# Editing an antibody Fv against Toxin RelG

Target, Toxin RelG: MTWKVEYLASAAKSFKKIDPQHRRRIRAYLEERVVSLDHPRQLGKPLRGELTEFWRYRVGDYRIICQIQDDRLVVLVVRAAHRKDVYEG

Starting Fv, numbered sequentially along each chain: VH: QVQLQQSGSEMARPGASVKLPCKASGDSFDKALFHWVKQRHGHGPEWIGNIAILIDFINYAEKFKNKVTLTVDRSSRTVYMHLSRLTSEDSAVYYCTRATEGGQLAYWGQGTSLTVSS VL: DILMTQTPLSLPVSLGDQASISCRSSQNLLNIKGDYDLEWYLQRPGQSPKLLIYKASNRFSGVPDRFSGSGSGTDFTLKISRVEAEDLGIYYCFQSKNLPKTFGGGTKLEIK

The two are predicted to dock like this:
């Protein structure tokens, strides 16, 4: 019934390399704002080009790429990285 | 121009594994989304899953999750579909396809016909 | 999973006829952008599927204007205004709104 945030294993590994203050901010945004809505896509934008089925969110200087799994009510974090290092297409 | 080269035919025994290549040409391989589609003789297509090269992310349809593994060799610009524990139900044509800008399945390989011996 | 149901299963025609093929989805295909995530494909005998229509009503590059798509919600239609020999084959609708992505069962367009 309620949307949840999950992390792909590789994304979780890279997420741990982010400064703890920024990690807490990103986690709070996803868990408290994005998934608190019945429509988690509302705060995000699709990626461009061939990857339009993936969604992105911005938290400060970080870009978070997710897959929205409607059948499981899961926002799956695929990648979390500084904006300079993330594909924007 | 986007072109996808697949092997024409593959033969395997029940219980074995097979690795089906899809060699891609065209620009922006690193930004590509490749899909795989199964079509048994006399049946409609089934979407198996896709692989997003740039973000190293793979989706599988639940039906295929324990049968199929998708991999990529970036140096040869080849996407592979691995099928395990083969049965006669795996006999089919397998297509690889690349998404357009906008995400539609527009560029298709010729398909690989897999026959699992009865 | 979203079930895609096509009718008719077989559609016999004469060349030059108008043809109409129906696709119904078990869930609304409207996405957050206001587009329908519904595609139409033609598979000619011995060939890979070819994209005809995307977002329910847009012709893909190179597709003749005798093909048109329409519909909304859960109910979609592909029309061919004047059937030509190269149009014969099996037509599939396809939804890309939810995972897993799913095809309809097909409609065979054939000469009567």

All structures here are computed, and every outcome reflects a predicted interface rather than a measured affinity.

## 1. Heavy L54V and I55E

Q: In CDR-H2, Leu54 touches target Leu51 and Tyr87 and forms a backbone hydrogen bond with target Arg79. Ile55 rests on target Phe54, Ile65 and Arg79. How does this mutant compare with the start, our first reference?

A: It is predicted to bind far worse, and no reliable pose emerges. Shortening one hydrophobic side chain and charging its neighbour may spoil the fit to a largely nonpolar patch.

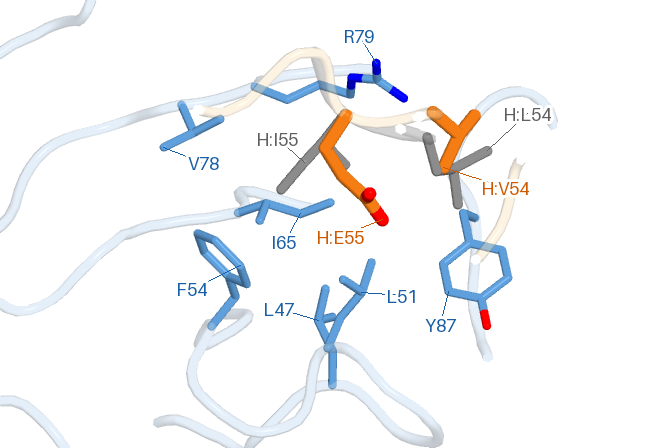
Heavy L54V and I55E laid onto the earlier pose near target Leu51, Phe54 and Ile65, with old side chains gray, new ones orange and target residues blue. Here and below, any dashes link polar atoms that lie close in one sampled model; a bond that most other predictions lack is treated as absent in the text.

## 2. Heavy A99S and T100S

Q: In CDR-H3, Ala99 lies against target Glu50, while Thr100 grazes target Gly49 and Glu50. What do serines do here?

A: Predicted binding is improved, and this mutant becomes the reference. The contacts are unchanged and do not explain the gain.

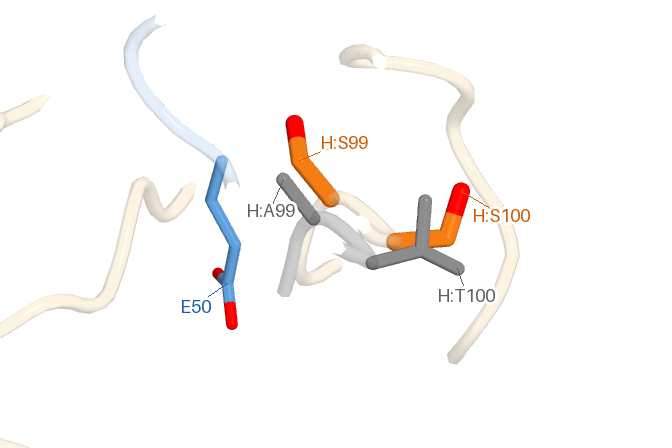
Heavy A99S and T100S beside target Glu50.

## 3. Heavy K31N and A32L

Q: In CDR-H1, Lys31 touches target Tyr87, and Ala32 brushes target Glu50 and Leu51. What follows from these edits?

A: The mutant is predicted to bind worse. Asn31 forms a backbone hydrogen bond with target Glu50, and Leu32 presses against that residue. However, hydrogen bonds to target Gly49, Glu53 and Gln67 disappear elsewhere, perhaps outweighing the gains.

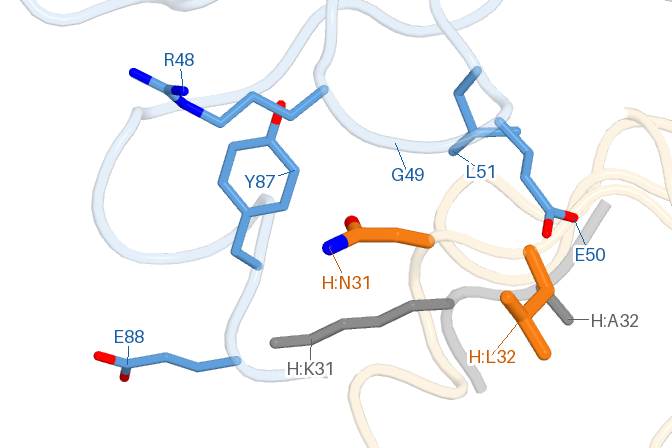
Heavy K31N and A32L near target Glu50, Leu51 and Tyr87.

## 4. Light I32Y

Q: Ile32 in CDR-L1 contacts target His39 and Arg41. How does tyrosine fare?

A: The edit is predicted to be beneficial and joins the reference. Tyr32 lies against target Arg41 and Trp55. Its ring probably suits their flat side chains, enough to offset some lost heavy-chain contacts.

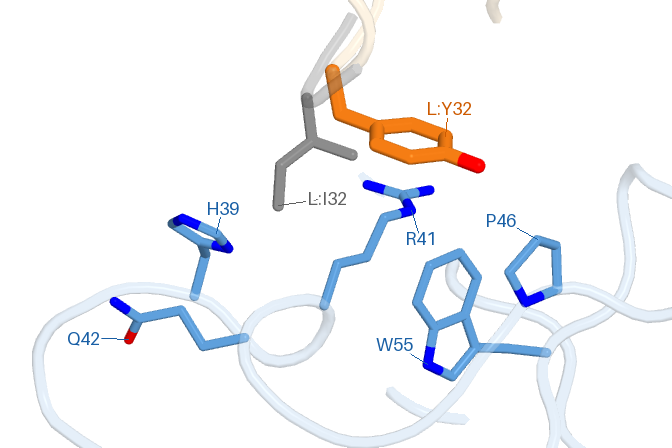
Light I32Y near target His39, Arg41 and Trp55.

## 5. Heavy F57R and light Y32K

Q: Heavy Phe57 in CDR-H2 nestles among target Leu8, Phe54, Gln67, Leu76 and Val78. Light Tyr32 meets target Arg41 and Trp55. What happens when both become basic?

A: The pair is predicted to be severely damaging, leaving no dependable pose. Arginine may suit the nonpolar patch poorly, and lysine may repel target Arg41.

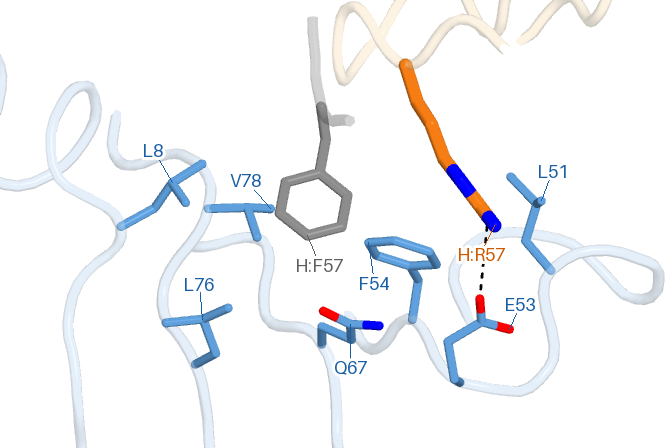
Heavy F57R near target Leu8, Phe54 and Val78.

## 6. Heavy L33E and S100R

Q: Leu33 in CDR-H1 touches target Leu51 and forms a backbone hydrogen bond with target Glu50. Ser100 skims target Gly49 and Glu50. What is the effect of adding these charges?

A: Predicted binding is greatly reduced. Glu33 keeps the old contacts but sits near target Glu53, so repulsion is a plausible cause. Arg100 stays at the margin.

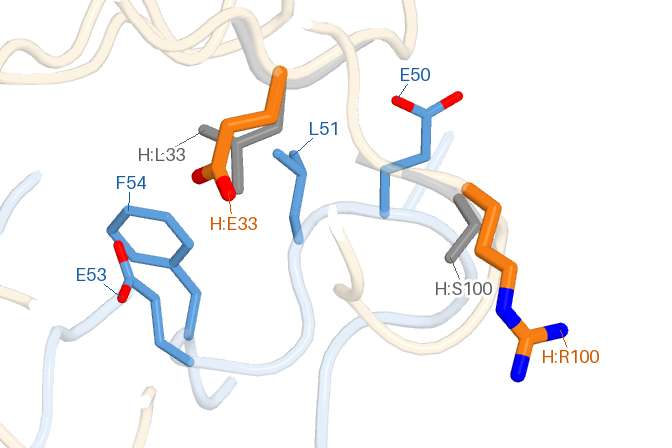
Heavy L33E and S100R near target Glu50, Leu51 and Glu53.

## 7. Heavy F57I and G102E

Q: Phe57 covers the patch around target Phe54, and Gly102 in CDR-H3 makes a backbone hydrogen bond with target Gly49. How does the mutant perform?

A: It is predicted to bind worse. Ile57 retains target Phe54 and Val78 but loses Leu8, Gln67 and Leu76, while Glu102 makes no lasting contact. Either loss could be responsible.

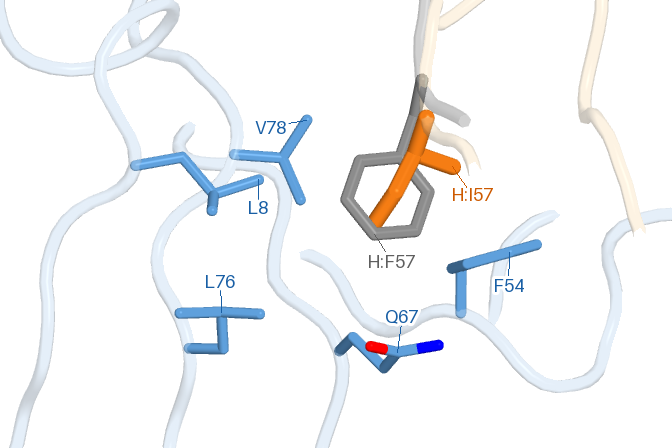
Heavy F57I near target Phe54, Gln67 and Val78.

## 8. Heavy L54W and G103E

Q: Leu54 contacts target Leu51 and, through a backbone hydrogen bond, Arg79. Gly103 just reaches target Glu50. What do larger residues bring?

A: These edits are predicted to be very harmful. Trp54 spreads across target Leu47, Leu51, Ile65, Val86 and Tyr87 but loses the hydrogen bond. Glu103 meets target Glu53, so repulsion may add to that loss.

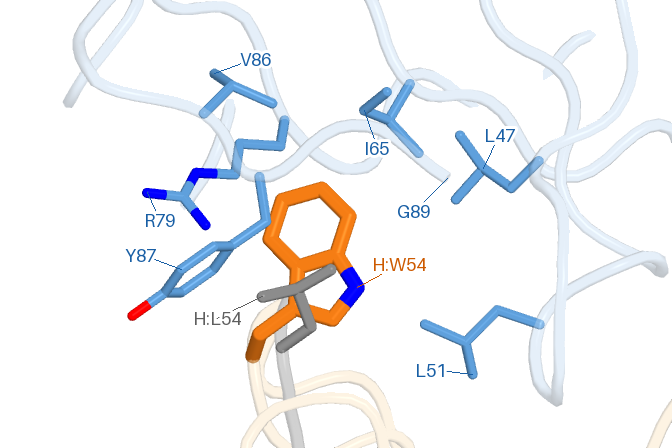
Heavy L54W near target Leu47, Leu51 and Tyr87.

## 9. Heavy E101Q

Q: Glu101 in CDR-H3 rests against target Gly49. Does removing its charge matter?

A: The edit is predicted to be neutral, and the reference stays. Gln101 makes the same contact, which apparently needs no negative charge.

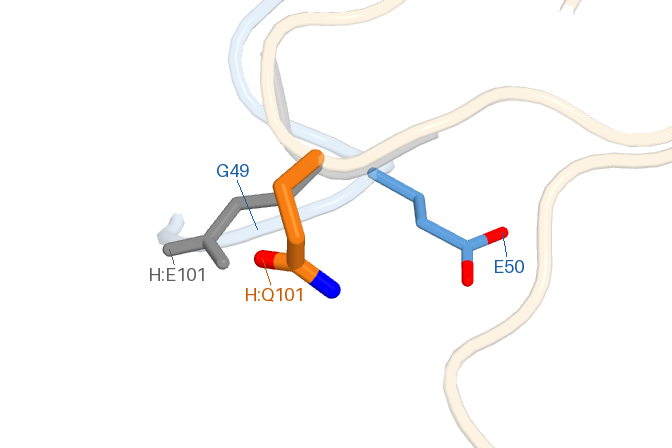
Heavy E101Q beside target Gly49 and Glu50.

## 10. Heavy F57L and R98N

Q: Phe57 spans the patch from target Leu8 to Val78, and Arg98 in CDR-H3 forms a salt bridge with target Glu50. How do smaller residues compare?

A: Predicted binding is reduced. Leu57 keeps target Phe54, Gln67 and Val78 but misses Leu8 and Leu76. Asn98 hydrogen-bonds to target Glu50 without the former packing or salt bridge. Thinner contact at either site may be the cause.

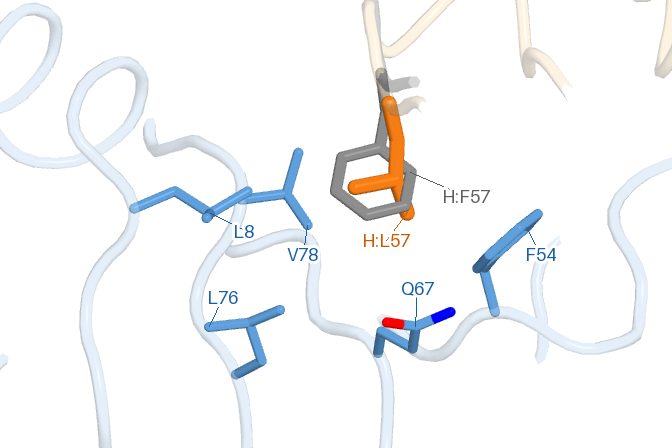
Heavy F57L near target Leu8, Phe54 and Leu76.

## 11. Heavy K31R and L33F

Q: Lys31 now only brushes target Glu50 and Leu51, whereas Leu33 engages both. What comes of this pair?

A: The mutant is predicted to bind much worse and has no trustworthy pose. Phe33 might crowd the target loop, though Arg31 cannot be ruled out.

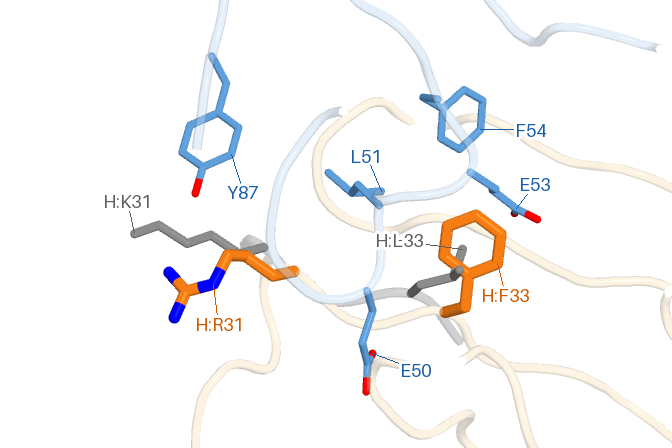
Heavy L33F and K31R near target Glu50, Leu51 and Tyr87.

## 12. Heavy L33I

Q: Leu33 holds target Glu50 by a backbone hydrogen bond and leans on target Leu51. How does its isomer do?

A: Isoleucine is predicted to be deleterious. It touches target Leu51 and Glu53, but the hydrogen bond goes, as does the one from heavy Gly102 to target Gly49. Branching nearer the backbone probably disturbs a fit that depends on leucine's shape.

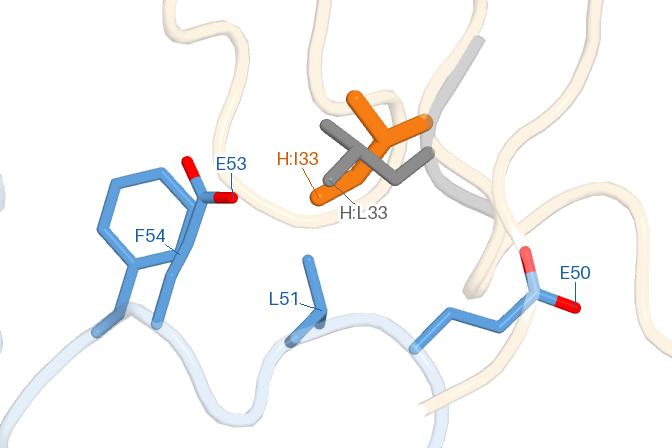
Heavy L33I near target Glu50, Leu51 and Glu53.

## 13. Heavy N59S and R98Q

Q: Asn59 in CDR-H2 now grazes target Gln67, while Arg98 lies along target Glu50 in a salt bridge. What changes?

A: Predicted binding is essentially unchanged, so neither edit is kept. Ser59 has no stable contact. Gln98 both touches and hydrogen-bonds to target Glu50, suggesting that a long polar side chain can stand in for the salt bridge.

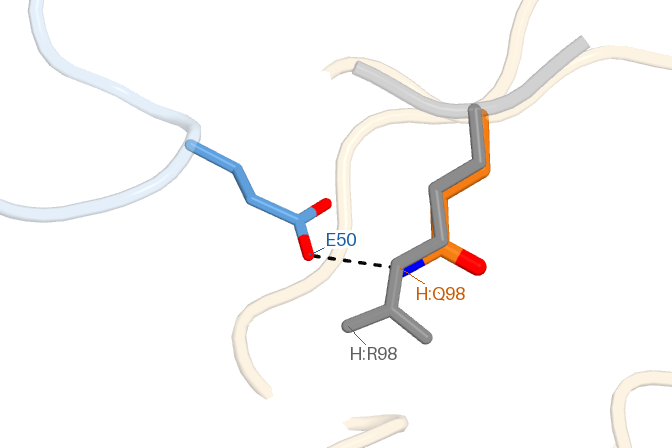
Heavy R98Q beside target Glu50.

## 14. Heavy E101R and light L99Y

Q: Heavy Glu101 touches target Gly49, and light Leu99 in CDR-L3 skims target Gln67 and Asp71. How does this combination fare?

A: It is predicted to be tolerated, with no clear gain, and the reference stands. Arg101 keeps its contact, and Tyr99 hydrogen-bonds to target Glu53. Heavy Phe57 loses target Gln67 and Leu76, possibly cancelling any benefit.

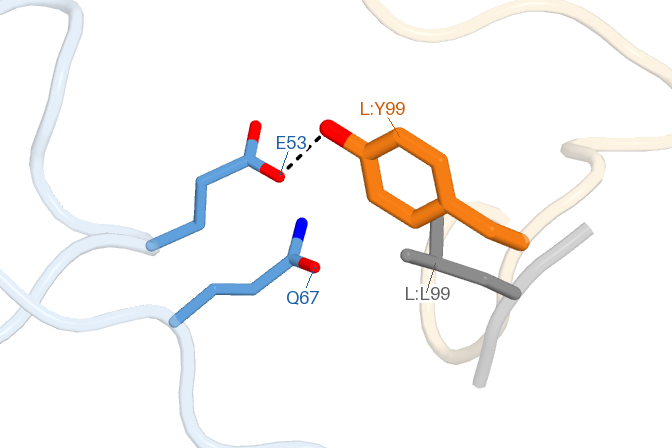
Light L99Y near target Glu53 and Gln67.

## 15. Heavy N59G and E101K

Q: Asn59 makes slight contact with target Gln67, and Glu101 sits against target Gly49. What do glycine and lysine do?

A: Together they are predicted to be advantageous, and both enter the reference. Gly59 has no steady contact and Lys101 stays on target Gly49. Light Asn98 gains target Asp71, while heavy Phe57 loses target Leu76. Lysine may complement nearby target Glu50, but arginine brought no clear gain in mutant 14, so the cause remains uncertain.

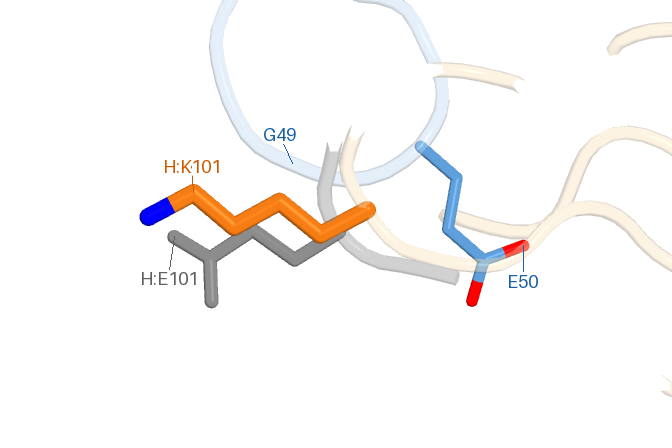
Heavy E101K beside target Gly49 and Glu50.

## 16. Heavy L54F and R98D

Q: Leu54 touches target Leu51 and Glu88 and retains its backbone hydrogen bond with target Arg79. Arg98 pairs with target Glu50. What is the result?

A: Predicted binding is sharply reduced, and the pose shifts. Phe54 lands on target Leu47 and Arg48, Asp98 loses its hold, and heavy Leu33 no longer hydrogen-bonds to target Glu50. The ring's bulk, repulsion between Asp98 and target Glu50, or both may displace the binder.

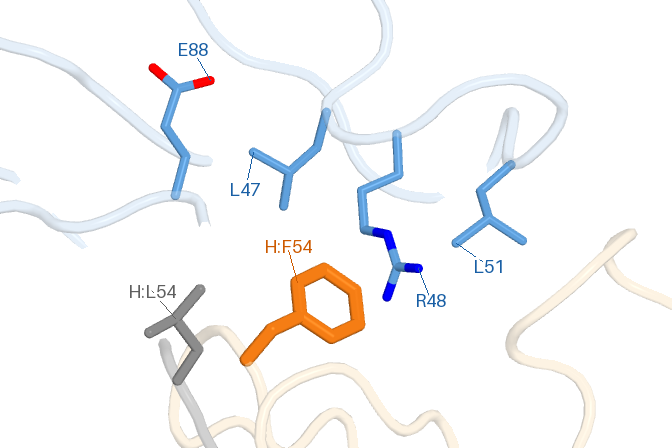
Heavy L54F near target Leu47, Arg48 and Leu51.

## 17. Heavy S100R and light L99Y

Q: Heavy Ser100 grazes target Glu50, and light Leu99 brushes target Gln67, Gln69 and Asp71. What do these edits do together?

A: They are predicted to be harmless but no clear help, and are not kept. Tyr99 hydrogen-bonds to target Glu53 and Gln67, while Arg100 remains peripheral. Tolerance of Arg100 here points to heavy L33E as the likelier problem in mutant 6.

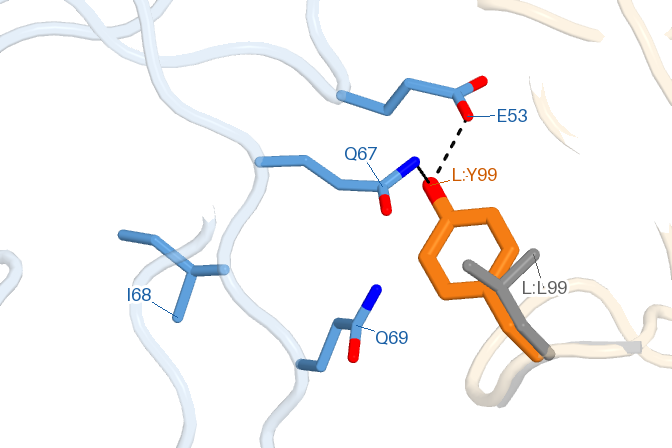
Light L99Y near target Glu53, Gln67 and Gln69.

## What the predictions favor

The best design is mutant 15, which carries heavy N59G, A99S, T100S and E101K with light I32Y. It is predicted to bind far better than the start, with a confidently modelled interface.

Final sequence: VH: QVQLQQSGSEMARPGASVKLPCKASGDSFDKALFHWVKQRHGHGPEWIGNIAILIDFIGYAEKFKNKVTLTVDRSSRTVYMHLSRLTSEDSAVYYCTRSSKGGQLAYWGQGTSLTVSS VL: DILMTQTPLSLPVSLGDQASISCRSSQNLLNYKGDYDLEWYLQRPGQSPKLLIYKASNRFSGVPDRFSGSGSGTDFTLKISRVEAEDLGIYYCFQSKNLPKTFGGGTKLEIK

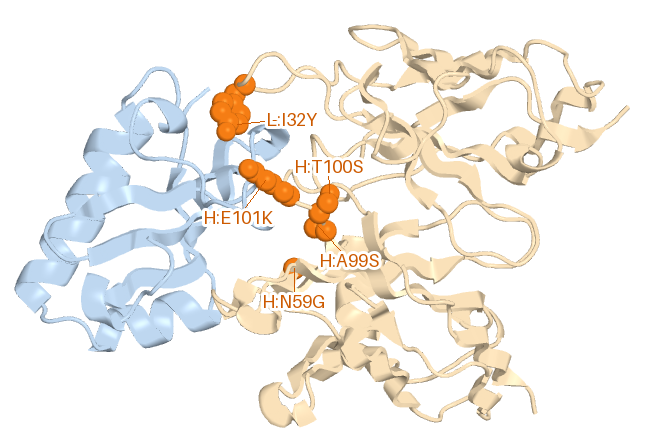
The final complex, with the target pale blue, the binder pale orange and side chains that differ from the start as orange spheres.

Against the target's nonpolar surface around Leu51, Phe54, Ile65 and Val78, the predictions favor heavy Leu54, Ile55 and Phe57. Every mutant altering them is predicted to bind worse, although each includes a second edit.

At the target loop around Glu50, they favor leucine at heavy 33, where even isoleucine falls short, and a long basic or polar side chain at heavy 98. Heavy 101 accepts varied polar residues. Heavy Ser99 with Ser100, and Gly59 with Lys101, are supported only as pairs.

On the light chain, they favor aromatic Tyr32 against target Arg41 and Trp55. Light Lys101 with target Glu53 and heavy Asp56 with target Arg79 form salt bridges in the final model, though neither is tested by an edit.

The predictions argue against acidic residues at heavy 33, 98 and 103, facing target Glu50 or Glu53, against charges in the nonpolar patch, and against bulky rings at heavy 33 and 54. Extra contacts, like those of light Tyr99, do not by themselves improve predicted binding.